Side-chain chemistry of a minibinder against an HNH domain-containing protein

The site on this HNH domain-containing protein is crowded with arginines and lysines, interspersed with tyrosines, histidines and small polar residues. Such a surface is well served by water, so a binder must repay the cost of displacing that water across a mixture of helices, strands and loops. The starting binder is a helical miniprotein of 68 residues. All structures and binding changes described here come from computation, not experiment.

Target sequence: MVNVMKCKIEGCLKEVRFIEKQVCQMHYFRYMRNGYYELKKNTEERKKIAPRGRVYRRTNPKGYQLLYIPEHPLSHSTGYVYEHRLVIYKRYGENLPNCQICDKPCSWEPYKTHIDHIDEDVSNNEDFNLRVLCNACNVGRSKGKTPKHKIKGATSITYFGETKTASEWGRDSRINVAGHLIRQRKRRGLSDHDCLFMPKITHNGKGVKSDEDRPNK

Starting binder sequence: MKLTFKEALEFAGELLEYALRTGEIDEDEFDNLEWLFDELEAGEEMPDDEELEKVMKFFEKMGIEVID

A model of the two together, with the target as the first chain:
């Protein structure tokens, strides 16, 4: 295919999967589960998890920037979308340019396009730092480079005589702090010891501290 | 419930919120899985075997049988 028919639900750009109802799979399952397409608002439960612990901008363990824009055509089921994909979408919309190395077609379909950070700093999402590559050209560019979890932009800490990323530290059996929190702590200027060992402060018993969203406190 | 992997990914955000709310996973598990789902749904790089194993175990825990 494909002439991609879009889901009939306003603002949804997912592919139609169920032709009789003209909706994507997610809206189909929501309707089958609940009897309606609208996300039924459970304000207290959503605030308990998403609003208070879900910030507009996040940095993943590899250093990539994500924004919470659940209505965006490229948003994930988590509600987040990578900033580099947002920047390219703003420039080109649904019709990506051909690969900027080999001139082969690119698209927003999975594994058909990689948005490359020219300076290899994955946190630098300035328009001029991004280019569209097909998957083959991206693989050729990165051949022989550091493994995925050690790419530029990953926060690293040396402790116990070992230099590891925040993600690797978060998986170390000696450490009980998630890698993303280690990175946030490092960014705030906490010592490497406190990044790895400072106790978590829980909110609603599930471990997200809302005070971190108020820098003047 | 029987879903393809693609179908299960589209449900992943709601599953994560439910699993955290009900205590099936803790905050660290939620954060790790959320990062994996974001990466998998972007579809720019193929996941490695370790990443896939974690995701498949989560789906099984939540009663989803991935059929492909």
């Amino acid at each position: 295919m494909v002439n991609v028919m879009k889901c009939k639900i306003e603002g949804c750009l997912k592919e139609v999967r169920f032709i009789e109802k003209q909706v994507c799979q997610m809206h189909y399952f929501r309707y089958m589960r609940n009897g309606y397409y609208e996300l039924k608002k459970n304000t207290e439960e959503r605030k308990k998890i998403a609003p208070r612990g879900r910030v507009y901008r996040r940095t993943n363990p590899k250093g990539y920037q994500l924004l919470y824009i659940p209505e965006h055509p490229l948003s994930h089921s988590t509600g987040y979308v990578y900033e580099h994909r947002l920047v390219i979408y703003k420039r080109y919309g649904e019709n990506l340019p051909n690969c900027q190395i080999c001139d082969k077609p690119c698209s927003w379909e999975p594994y058909k396009t990689h948005i490359d950070h020219i300076d290899e700093d994955v946190s630098n999402n300035e328009d001029f730092n991004l280019r569209v590559l097909c998957n083959a050209c991206n693989v050729g560019r990165s051949k022989g480079k550091t493994p995925k979890h050690k790419i530029k932009g990953a926060t690293s800490i040396t402790y116990f005589g070992e230099t590891k990323t925040a993600s690797e530290w978060g998986r170390d059996s000696r450490i009980n702090v998630a890698g993303h929190l280690i990175r946030q702590r490092k960014r705030r200027g906490l010592s490497d010891h406190d990044c790895l060992f400072m106790p978590k402060i829980t909110h609603n018993g599930k471990g997200v501290k809302s005070d971190e969203d108020r820098p003047n406190k | 419930m029987k879903l393809t992997f693609k179908e299960a990914l589209e449900f992943a955000g709601e599953l994560l919120e439910y699993a955290l709310r009900t205590g099936e996973i803790d905050e660290d598990e939620f954060d790790n899985l959320e990062w994996l789902f974001d990466e998998l749904e972007a579809g720019e790089e193929m996941p490695d075997d370790e990443e896939l194993e974690k995701v498949m175990k989560f789906f099984e825990k939540m009663g989803i049988e991935v059929i492909d």

Each step mutates the best design so far and is compared with it. Mutations always refer to the binder.

Step 1, E34D, shortens a glutamate in helix 2 that forms a salt bridge with target R58 and rests against target T78. The change is expected to reduce affinity. The aspartate keeps both partners and adds a salt bridge to target R54, but the binder shifts. The contacts alone do not explain the loss.

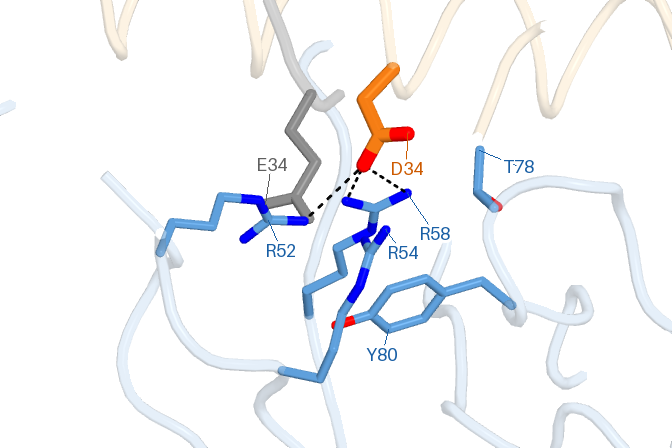
E34D beside target R54, R58 and T78, with the old side chain in gray, the new one in orange and target residues in blue. Dashes in these pictures mark polar contacts in a single prediction; the description keeps to bonds found in a majority of the models.

Step 2, A8M, enlarges a helix 1 alanine that has no stable contact with the target. Predicted affinity falls sharply, and the binder can no longer be placed reliably. A methionine here may disturb the binder's own packing.

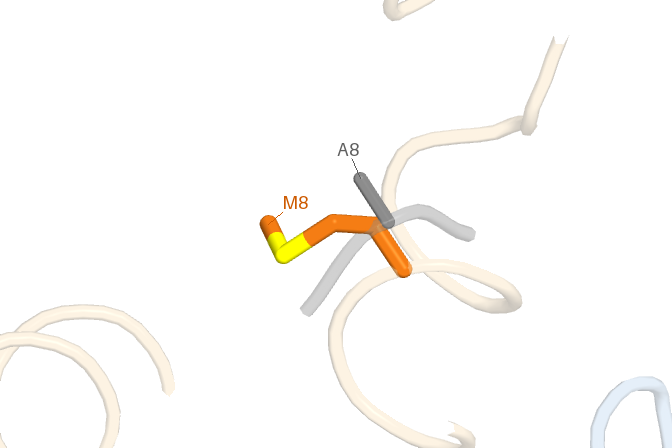
A8M overlaid on the earlier pose, with no target residue near enough to draw.

Step 3 is G23L/D38S. The loop glycine makes no lasting target contact, whereas the helix 2 aspartate pairs with target R58, lies against L66 and hydrogen-bonds to H76 and T78. Together the mutations are expected to reduce affinity. No dependable bound arrangement emerges. Serine is probably too short to maintain that polar network, although replacing a flexible glycine could also contribute.

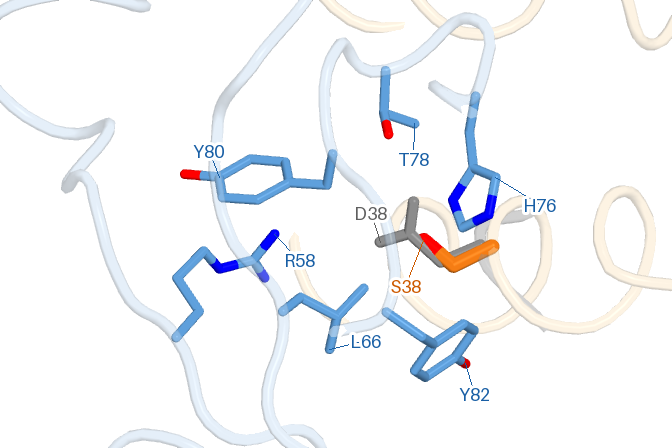
D38S overlaid on the earlier pose, among target R58, L66, H76 and T78.

In step 4, E17Y/E39D alters a helix 1 glutamate paired with target R46 and R54, and a helix 2 glutamate that pairs with target K62 and touches K148. Predicted affinity is essentially unchanged, and the pair is not kept. In a shifted pose, the tyrosine lies against target R54 and hydrogen-bonds to it, while the aspartate only grazes target K62 and Y82. Either the original salt bridges contribute little or the tyrosine compensates for them.

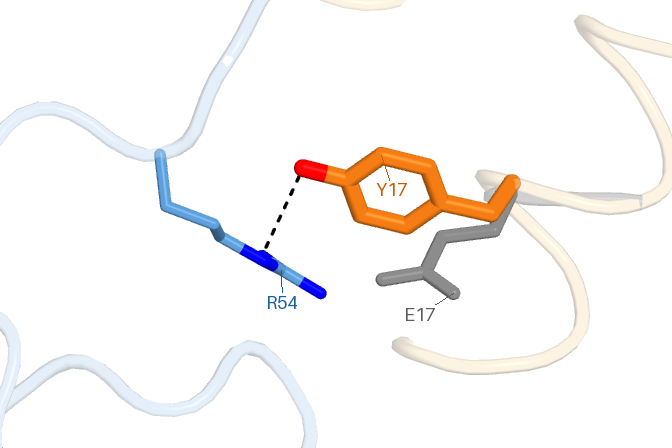
E17Y and target R54, with the old binder overlaid on the new pose.

Step 5, E10A, trims a helix 1 glutamate that only brushes target S77. This is expected to leave affinity about the same, so the starting design is retained. The alanine lies at the fringe of target Q25 and S77, suggesting that this side chain has little to do in the current pose.

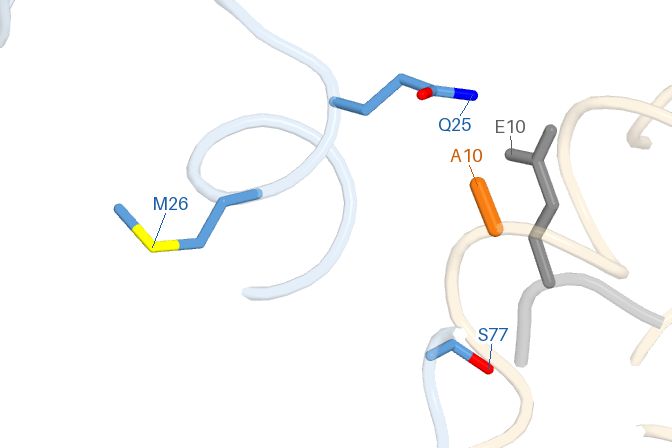
E10A near target Q25, M26 and S77.

Step 6, E51Y, replaces a helix 3 glutamate that forms a salt bridge with target K148. A large reduction in affinity is predicted, with no well-defined complex. Tyrosine cannot preserve the charge pairing, and its ring may also be hard to accommodate.

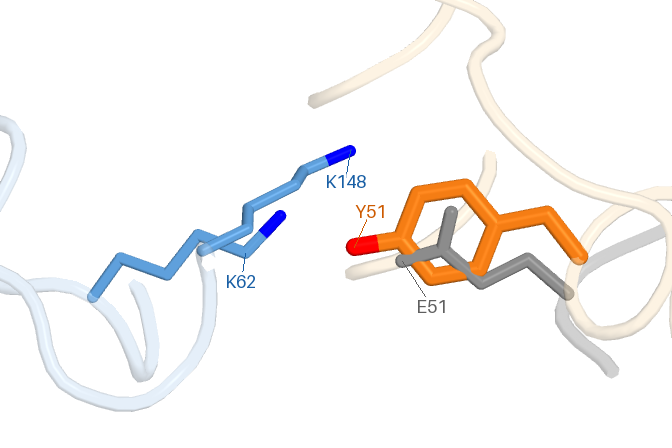
E51Y overlaid on the earlier pose, beside target K62 and K148.

Step 7, G13S/E41L, changes two partners of target S77. The helix 1 glycine hydrogen-bonds to it through the backbone, while the helix 2 glutamate bonds to both its side chain and its backbone and leans on target H76. The pair is expected to reduce affinity greatly, and the binder's placement becomes uncertain. Leucine cannot make the glutamate's hydrogen bonds, and serine may crowd a close approach, but the two effects cannot be separated.

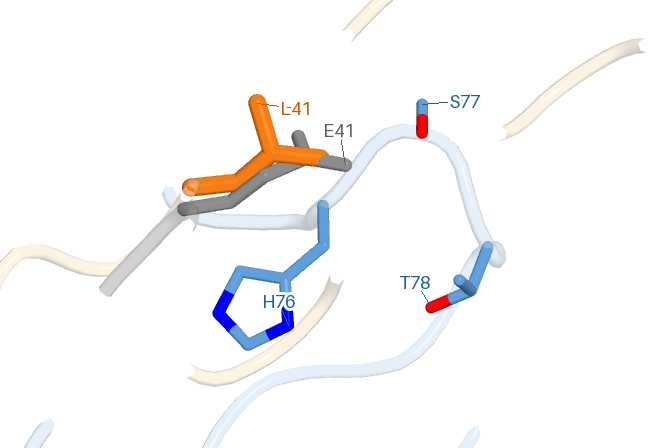
E41L overlaid on the earlier pose, next to target H76, S77 and T78.

Step 8, I25M/G43S, involves two loop residues. The isoleucine has no persistent target contact, and the glycine shares a main-chain hydrogen bond with target Y111. Modelled affinity drops steeply, and no reliable pose is found. The loop may need a backbone conformation that glycine adopts more readily than serine, though the methionine could share responsibility.

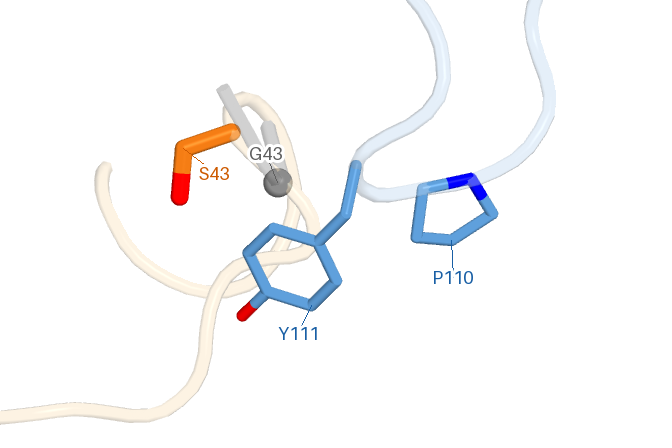
G43S overlaid on the earlier pose, near target P110 and Y111.

Step 9, M46R, replaces a loop methionine that rests on target Y111. It is expected to enhance affinity and is carried forward. The arginine lies against the same tyrosine as the binder settles into a different pose. Its long chain preserves packing, and its cationic tip may interact favorably with the aromatic ring, which could explain why a positive charge suits this spot on a basic target.

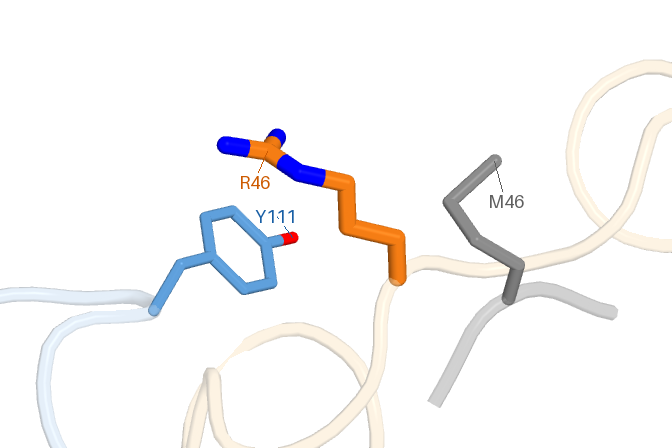
M46R beside target Y111.

Step 10 makes E17D/Y18D in helix 1, where the glutamate now pairs with target R54 and the tyrosine has no stable target partner. Predicted affinity rises, and both mutations join the best design so far. Binder D17 keeps the salt bridge and touches target P51, while binder D18 pairs with target R30 and R33. The pose also moves, bringing binder F11 against target L39, K40 and K41. The new charge pairing is a plausible source of the gain, although neither mutation is tested alone.

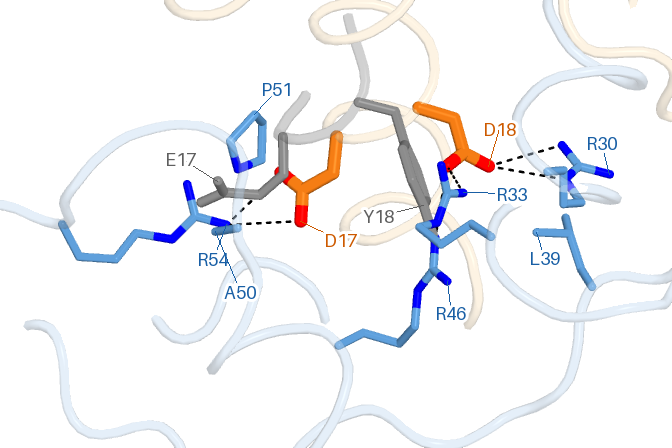
E17D/Y18D among target R30, R33, P51 and R54.

In step 11, G13N/P47V replaces the glycine whose backbone bonds to target S77 and a loop proline in glancing contact with target Y111. The variant is expected to bind much more weakly and has no trustworthy pose. Both variants that add a side chain at binder position 13 fare poorly, consistent with limited room there, but each carries a second mutation.

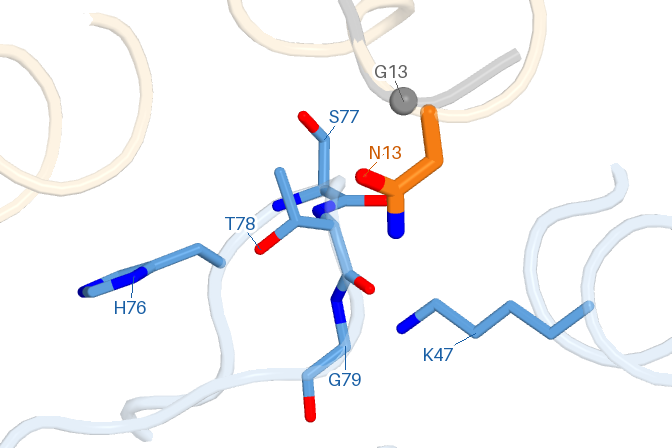
G13N overlaid on the earlier pose, near target H76, S77, T78 and G79.

Step 12, E14K, reverses the charge of a helix 1 residue lying against target R46. This is expected to reduce affinity severely. The lysine finds no steady partner, the binder moves, and its F11 loses contact with target L39, K40 and K41. Repulsion from the surrounding basic residues is the likely cause.

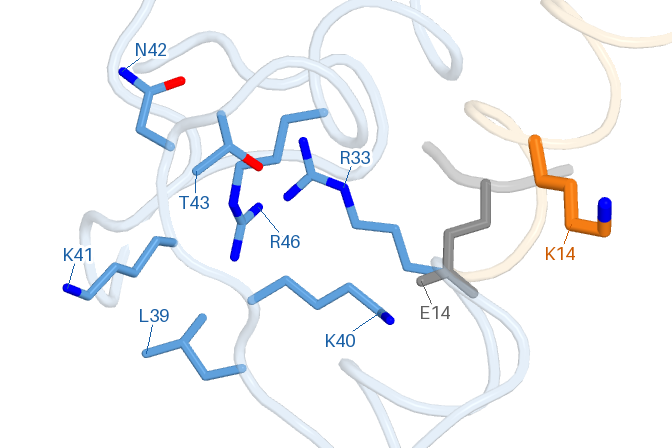
E14K with target R33, L39, K40, K41 and R46.

Step 13, E34V/E39M, removes two acids from helix 2. The first currently pairs with target R52 and R58 and touches T78, and the second pairs with target K62. An enhancement of affinity is predicted, and both mutations are kept. The valine sits against target R58 and Y80, and the methionine's backbone hydrogen-bonds to target Y82. As the pose adjusts, binder D31 pairs with target R58, binder D17 with target R46, and binder F30 meets target G53. A compact nonpolar group may suit the tyrosine ring and arginine stem while another acid satisfies the charge, though the benefit cannot be assigned to either mutation.

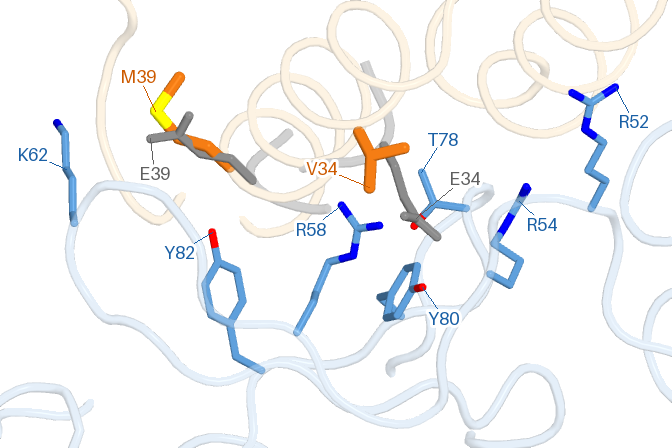
E34V/E39M among target R52, R58, K62, Y80 and Y82.

Step 14 is T22Q/A42V. The helix 1 threonine touches target Q25 and M26, and the helix 2 alanine nestles against target Y82 and R85. Computed affinity is much reduced. The valine keeps the alanine's partners, but the binder shifts, the glutamine bonds to the backbone of target K40, and binder F11 and L15 lose packing contacts. Extra bulk at either position may push helix 1 out of place.

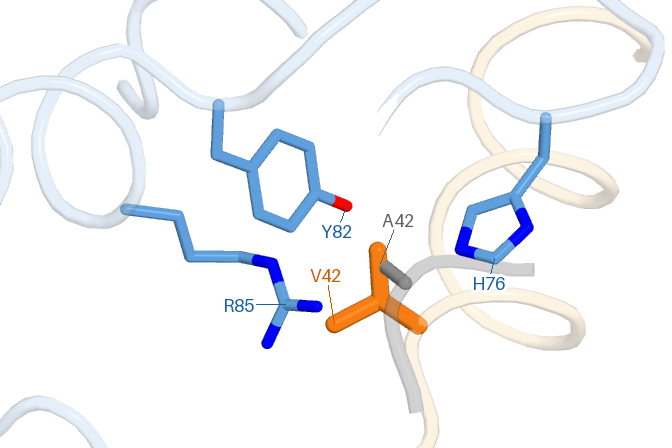
A42V beside target H76, Y82 and R85.

Step 15 introduces D38L/L40D in helix 2. The original aspartate hydrogen-bonds to target H76 and T78 and contacts L66 and Y82, while the original leucine scarcely reaches target Y111. The pair is expected to reduce affinity strongly. In the altered pose, binder L38 touches target H76 and Y82 without hydrogen bonds, and binder D40 lies against target Y111. As in step 3, loss of the aspartate's polar network is a reasonable but unisolated explanation.

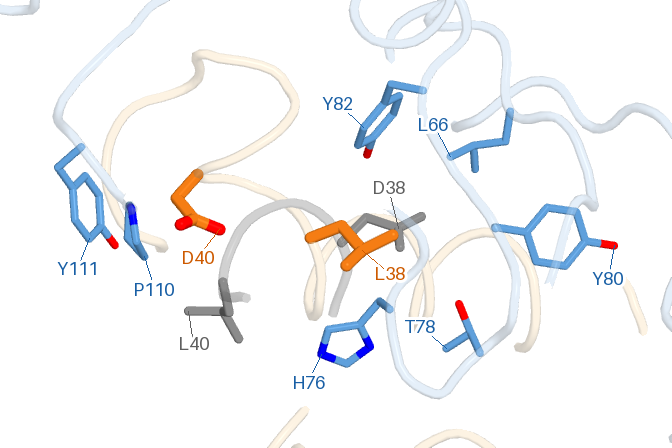
D38L/L40D near target H76, T78, Y82 and Y111, with the old binder overlaid on the new pose.

In step 16, E10I/W35F changes a glutamate that now forms a salt bridge with target K41 and a helix 2 tryptophan resting on target P61 and K62. Predicted affinity declines sharply. The phenylalanine keeps those neighbors and adds target N60, but the isoleucine merely skims target S77, and binder G13 loses its hydrogen bond to that serine. Removing this glutamate made little difference in step 5, so it may matter only once it has a partner. The branched isoleucine or the smaller ring could also be responsible.

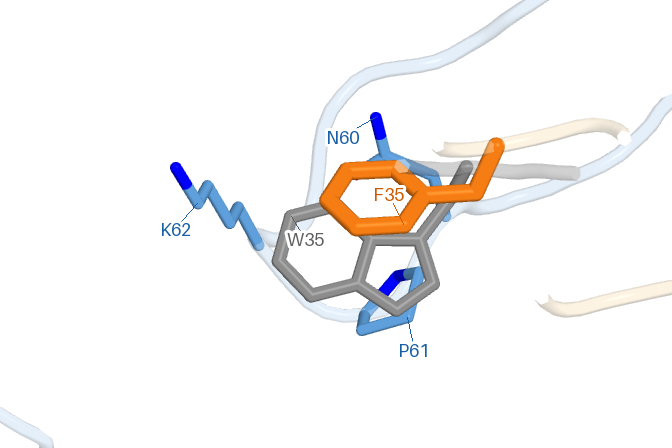
W35F against target N60, P61 and K62.

Step 17, L9F/R21K, alters two helix 1 residues. The leucine's backbone bonds to target S77, and the arginine rests on target F29, close to the like charge of target R52. A large loss of affinity is expected. The lysine still touches target F29, whereas the phenylalanine only brushes target N42 and S77. The larger ring may displace the backbone from its hydrogen bond, although a contribution from the lysine is not excluded.

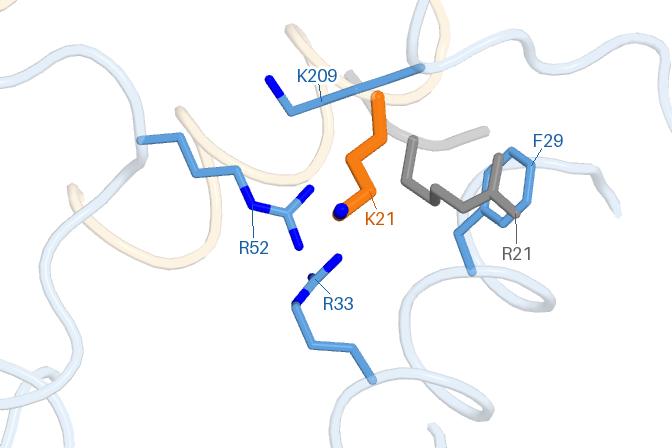
R21K with target F29, R33, R52 and K209.

Step 18, E24M/E44D, changes two loop glutamates. The first pairs with target K14, and the second pairs with target R85 and hydrogen-bonds to H84. The mutations are expected to reduce affinity. The methionine touches target K14 without charge pairing, the aspartate keeps target R85 but loses H84, and binder D18 loses its salt bridge to target R33. Lost charge at one position and shorter reach at the other may both count.

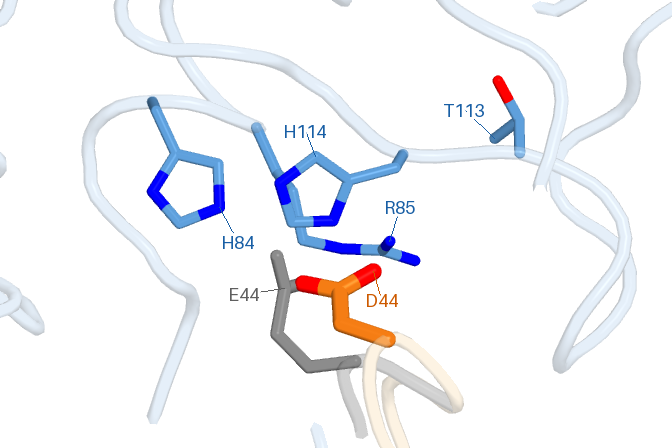
E44D near target H84, R85 and H114, with the old binder overlaid on the new pose.

The best design overall is the one from step 13, carrying E17D/Y18D/E34V/E39M/M46R. Its interface is modelled with confidence, and its predicted affinity is far higher than that of the starting binder.

Final binder sequence: MKLTFKEALEFAGELLDDALRTGEIDEDEFDNLVWLFDMLEAGEERPDDEELEKVMKFFEKMGIEVID

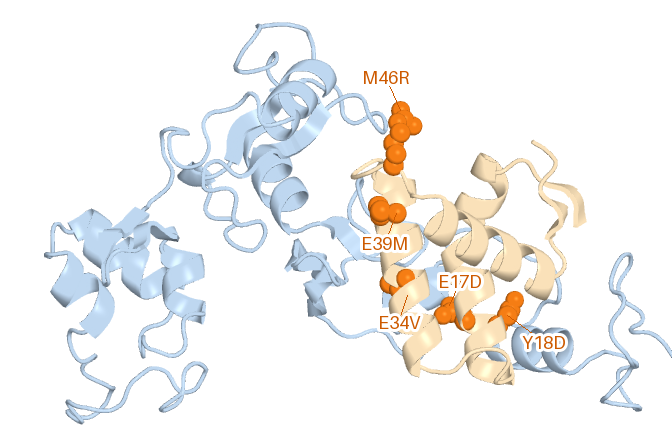
The final complex, with the target in pale blue, the binder in pale orange and the side chains that differ from the start as orange spheres.

Against this target, the predictions favor an acidic face on helix 1, with binder E14, D17 and D18 meeting target R30, R33, R46 and R54, and binder E10 and F11 lying by target K41. They also favor an intact hydrogen-bond network around target H76, S77 and T78, supplied by the carboxylates of binder D38 and E41 and the backbones of binder L9 and G13. Nonpolar side chains suit binder positions 34 and 39, at least together, and arginine at binder position 46 suits target Y111.

The predictions disfavor a positive charge at binder position 14, methionine at 8 and tyrosine at 51. Paired mutations suggest, less firmly, keeping binder positions 13, 42 and 43 small, retaining L9, T22 and W35, and leaving glutamate at 24 and 44. Although the site is strongly basic, predicted affinity appears to depend more on where each acid sits, and on how the whole binder settles, than on adding salt bridges wherever they fit.